Design review: a nanobody against platelet-activating factor acetylhydrolase IB subunit alpha1

The target is platelet-activating factor acetylhydrolase IB subunit alpha1. Its site spans helices and loops and mixes charged, polar and nonpolar side chains. The binder is a 126-residue nanobody. All structures and binding outcomes here are computed, not measured.

Target sequence: MSGEGENPASKPTPVQDVQGDGRWMSLHHRFVADSKDKEPEVVFIGDSLVQLMHQCEIWRELFSPLHALNFGIGGDSTQHVLWRLENGELEHIRPKIVVVWVGTNNHSHTAEQVTGGIKAIVQLVNKLQPQARVVVLVRALEEWQRKRGSGCGGTCL

Starting nanobody: QVQLVESGGGLVQAGDSLRLSCAASGRDFDRYHMAWFRQAPGKEREFVAAILSVSGTTYYADSVRGRFTISKDNAKNTVNLRMNSLKSEDTAIYYCAAVRRGYYRYYNRPEDYAYWGQGTQVTVSS

Numbering is sequential along each chain. Initially, the binder's CDR2 loop lies against target K11, P12, E86, L124, K127 and L128. CDR1 meets target E86, N87 and E91, while CDR3 reaches target P14, M25, N87 and E91. All mutations are in the binder, and each mutant is compared with the parent sequence, the best design so far.

1. L52K+V54A+Y59L alters CDR2. L52 rests on target P12 and E86, V54 on target E86, L124, K127 and L128, and Y59 on target K11. Predicted binding after these mutations is much weaker. No reliable pose emerges. Placing a charge at a packed position while trimming other side chains may disrupt the loop's fit.

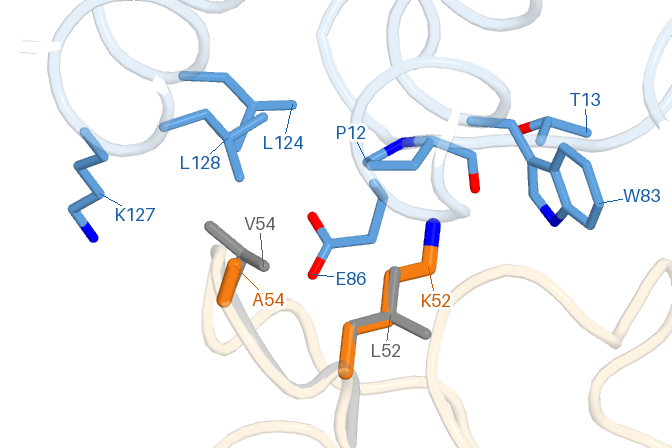
V54A and L52K, overlaid on the parent's pose, with old side chains gray, new ones orange, and target P12, W83, E86, L124, K127 and L128 blue. Only one of the repeated predictions is pictured each time, with dashes for its possible hydrogen bonds; the description keeps to bonds found in a majority of the models.

2. S53N replaces a serine that makes a backbone hydrogen bond with target E86. Predicted affinity for the target is reduced. Asparagine only grazes that glutamate, suggesting that a larger side chain pushes the loop out of bonding position.

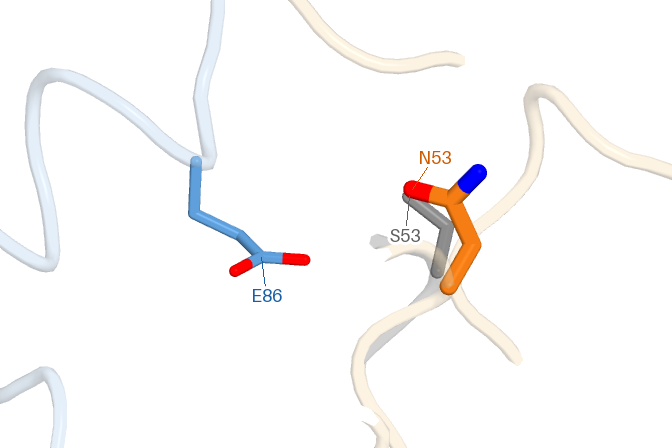
S53N beside target E86.

3. L52F+Y104M changes the leucine against target P12 and E86 and the tyrosine against target N87. Modelled binding with this pair improves, and the mutant becomes the parent sequence. F52 keeps leucine's contacts and adds target W83. M104 makes a backbone hydrogen bond with target H29, which binder R105 now also touches. Closer packing may explain the gain, though neither mutation is tested alone here.

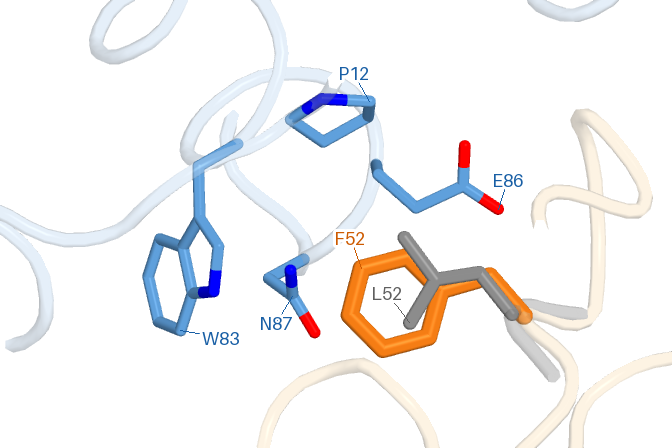
L52F with target P12, W83, E86 and N87.

4. In Y59R+Y103R+R105K, the original Y59 lies along target K11 and hydrogen-bonds to the P12 backbone. Y103 brushes target H29 and K36, and R105 contacts target M25 and H29. Against the parent sequence, predicted binding is far weaker. R59 keeps tyrosine's contacts but brings positive charge beside target K11, a plausible source of repulsion. R103 makes no lasting contact, K105 retains only target M25, and several CDR2 contacts disappear, so the cause may be shared.

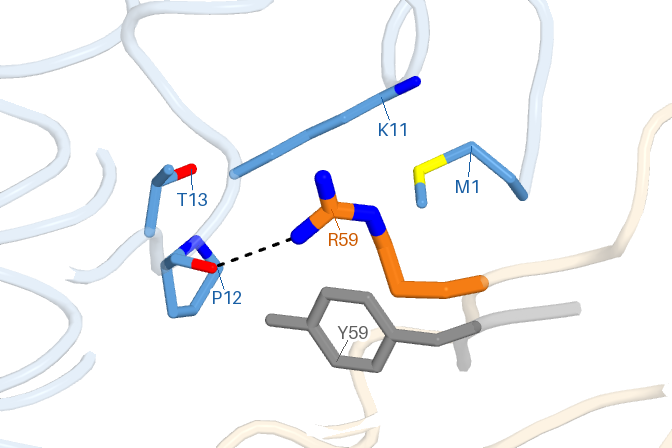
Y59R with target K11, P12 and T13.

5. T57S+T58E+N108D changes T57, which rests on target K11 and P12, T58, which has a backbone hydrogen bond with target K11, and N108, which has no stable contact. The computed consequence is that binding improves, and all three mutations carry forward. S57 keeps only target P12, E58 preserves the bond, and D108 stays free, while binder M104 loses its bond to target H29. The contacts do not explain the gain, although negative charge near target K11 may help.

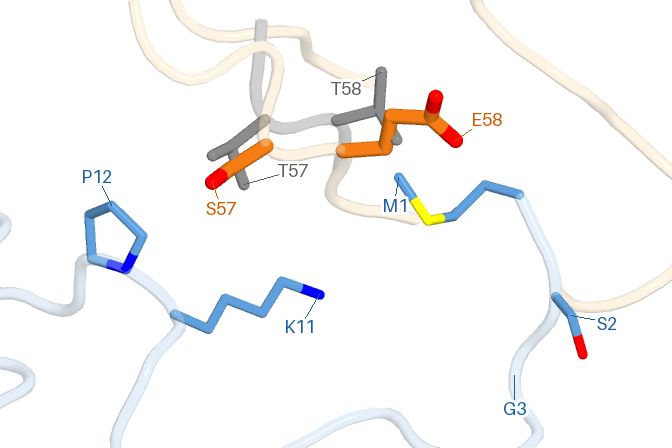
T57S and T58E with target S2, K11 and P12.

6. Y103H replaces a tyrosine with no persistent target contact. Predicted binding afterward is about the same, so the parent sequence stays. Histidine also finds no partner, which probably explains the tolerance.

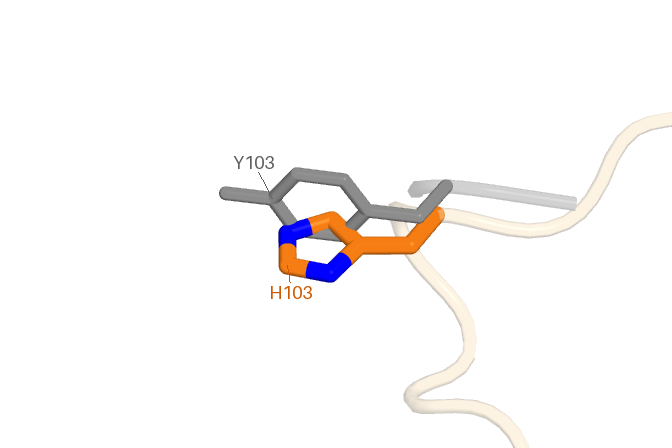
Y103H, with no target residue near enough to draw.

7. V99I enlarges a CDR3 valine that does not steadily touch the target. Computed affinity is essentially unchanged, and valine is retained. The extra carbon apparently reaches nothing useful.

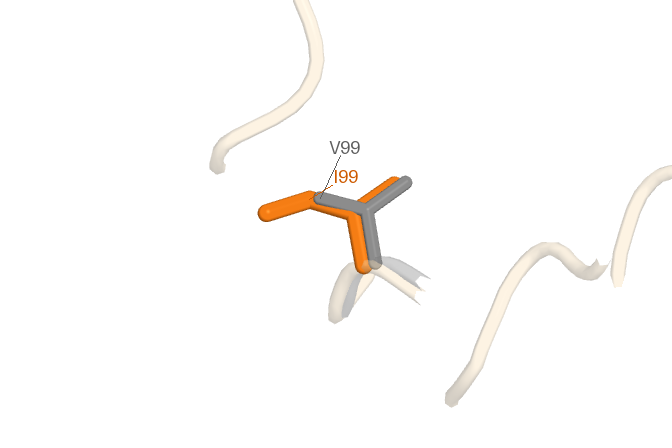
V99I, with no target residue in drawing range.

8. R105Y replaces an arginine that now rests only on target M25. Modelled binding with tyrosine holds, and the mutation is not kept. Y105 touches target M25 and H29, and binder M104 regains its backbone bond. Either an arginine stem or a ring seems able to cover the target's methionine.

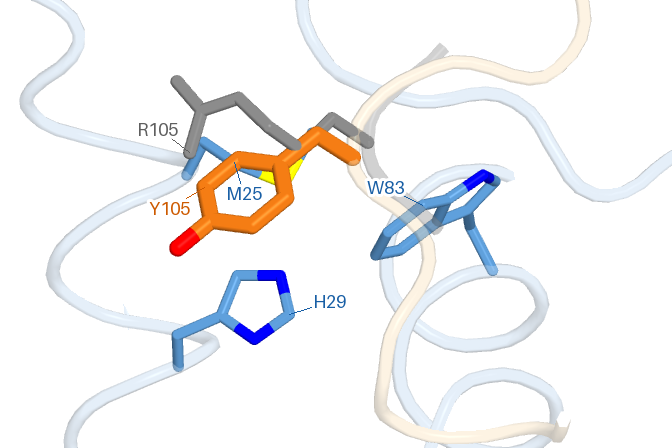
R105Y with target M25, H29 and W83.

9. F52L reverts the phenylalanine lying against target P12, W83 and E86. Against the parent sequence, predicted binding is roughly equivalent, and F52 stays. Leucine now reaches the same residues, while binder M104 gains target W83 and binder Y107 gains target P14 and W83. In this background, nonpolar bulk at 52 appears sufficient without a ring.

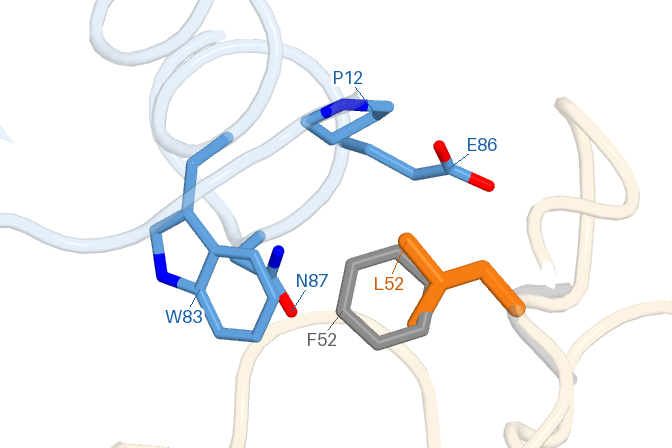
F52L with target P12, W83, E86 and N87.

10. E58D shortens the residue that has a backbone hydrogen bond with target K11. The predicted result is that binding holds, and E58 is retained. Aspartate keeps the bond and touches target S2, while binder M104 again bonds to target H29. Preserving the charge and the backbone contact may be enough.

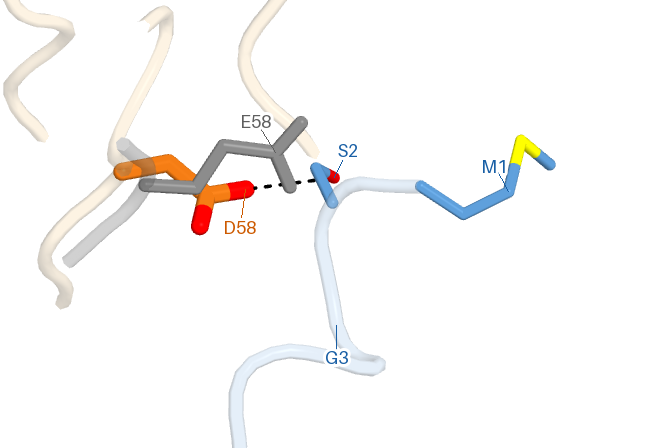
E58D with target M1, S2 and G3.

11. V54I+D112Y changes the valine nestled among target E86, L124, K127 and L128, plus an aspartate without a stable contact. Predicted binding after this pair is weaker. I54 keeps the packing and adds a backbone bond with target K127, Y112 stays free, and binder M104 gains target H29 and W83. These contacts do not explain the loss. Crowding at 54 or an indirect effect of 112 is possible.

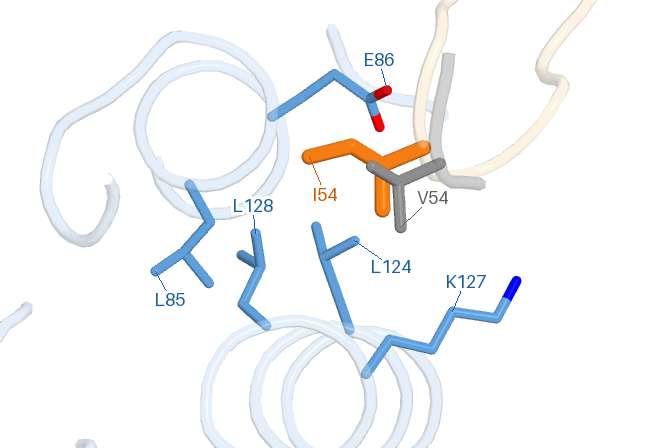
V54I with target L85, E86, L124, K127 and L128.

12. S53Y+M104W replaces the serine bonded to target E86 and a methionine that only skims target H29, W83 and N87. Modelled affinity is sharply reduced. Y53 loses the backbone bond and W104 engages no better than methionine, although binder R101 gains target N87. As with S53N, bulk at 53 is a likely problem, but tryptophan may contribute.

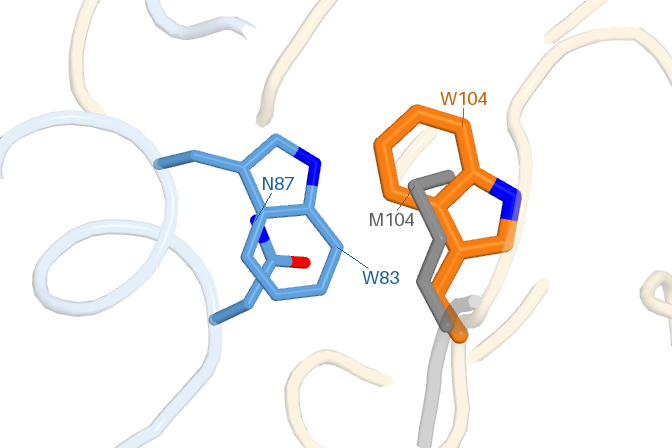
M104W with target W83 and N87.

13. G102Y adds a side chain where glycine lightly brushes target H29, N87 and G88. Predicted binding with G102Y improves, making this mutant the parent sequence. Y102 lies against target E91 and H92, apparently covering surface that glycine leaves open. Binder V54 and M104 regain backbone bonds with target K127 and H29, respectively, and M104 also meets target N87.

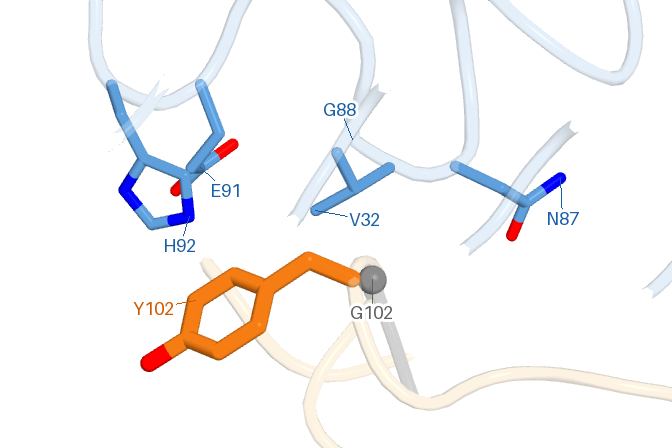
G102Y with target V32, N87, G88, E91 and H92.

14. R101Q+Y102F changes the arginine salt-bridged to target E91 and the tyrosine against target E91 and H92. Compared with the parent sequence, computed binding is far weaker. Q101 makes only glancing contacts, and F102 loses target H92. The missing charge pair is a likely cause, but its effect cannot be separated from that of the missing hydroxyl.

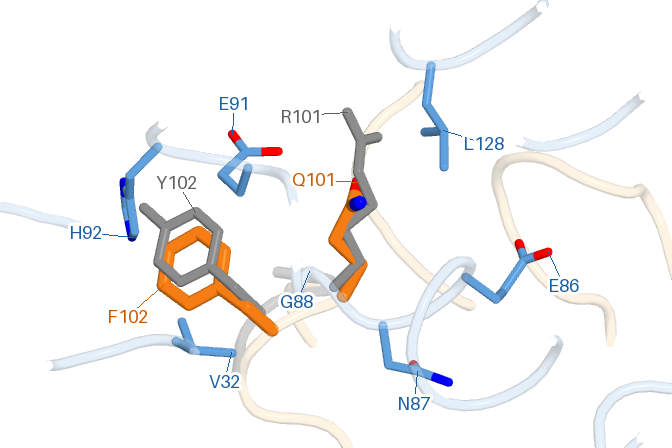
R101Q and Y102F with target E86, N87, E91 and H92.

15. Y59S+Y103F+R105K changes Y59, which engages target K11 and P12, Y103, which grazes target H29, and R105, which rests on target M25. The modelled consequence is that binding worsens greatly. S59 hydrogen-bonds to target K11 but loses the packing and the bond to target P12. F103 has no steady partner, and K105 keeps target M25 while adding a backbone bond with target W83. Binder F52 and M104 also lose contacts. Removing Y59 is a plausible cause, though R105K likewise appears in mutant 4.

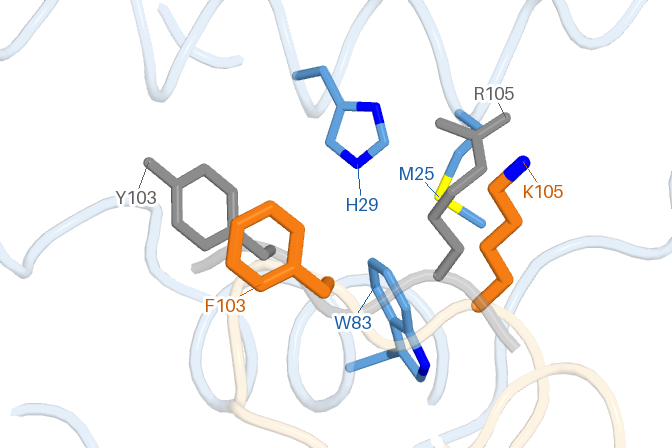
R105K and Y103F with target M25, H29 and W83.

The best design is mutant 13, which carries L52F+T57S+T58E+G102Y+Y104M+N108D. It is predicted to bind far better than the starting nanobody, with a confidently modelled interface.

Final nanobody: QVQLVESGGGLVQAGDSLRLSCAASGRDFDRYHMAWFRQAPGKEREFVAAIFSVSGSEYYADSVRGRFTISKDNAKNTVNLRMNSLKSEDTAIYYCAAVRRYYMRYYDRPEDYAYWGQGTQVTVSS

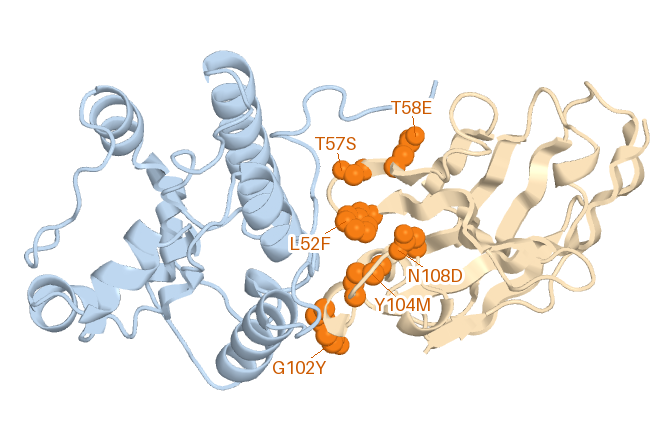
The final complex, with the target pale blue, the binder pale orange and side chains that differ from the start as orange spheres.

The predictions favor a CDR2 fitted closely around target E86: phenylalanine or leucine at binder position 52, a small serine at 53, and valine at 54 against target L124, K127 and L128. Beside target K11 and P12, they favor binder Y59 and accept either acidic residue at 58. Binder R31, H33, S55 and Y106 also carry the interface, but remain untested.

In CDR3, the predictions favor a positive R101 paired with target E91 and a tyrosine at 102 covering target E91 and H92. Methionine is accommodated at 104 and arginine or tyrosine at 105, while V99I and Y103H make little difference. They argue against enlarging binder position 53. Lysine at 52, resizing V54, replacing Y59 and neutralizing R101 also look unfavorable, although that evidence comes only from combined mutations.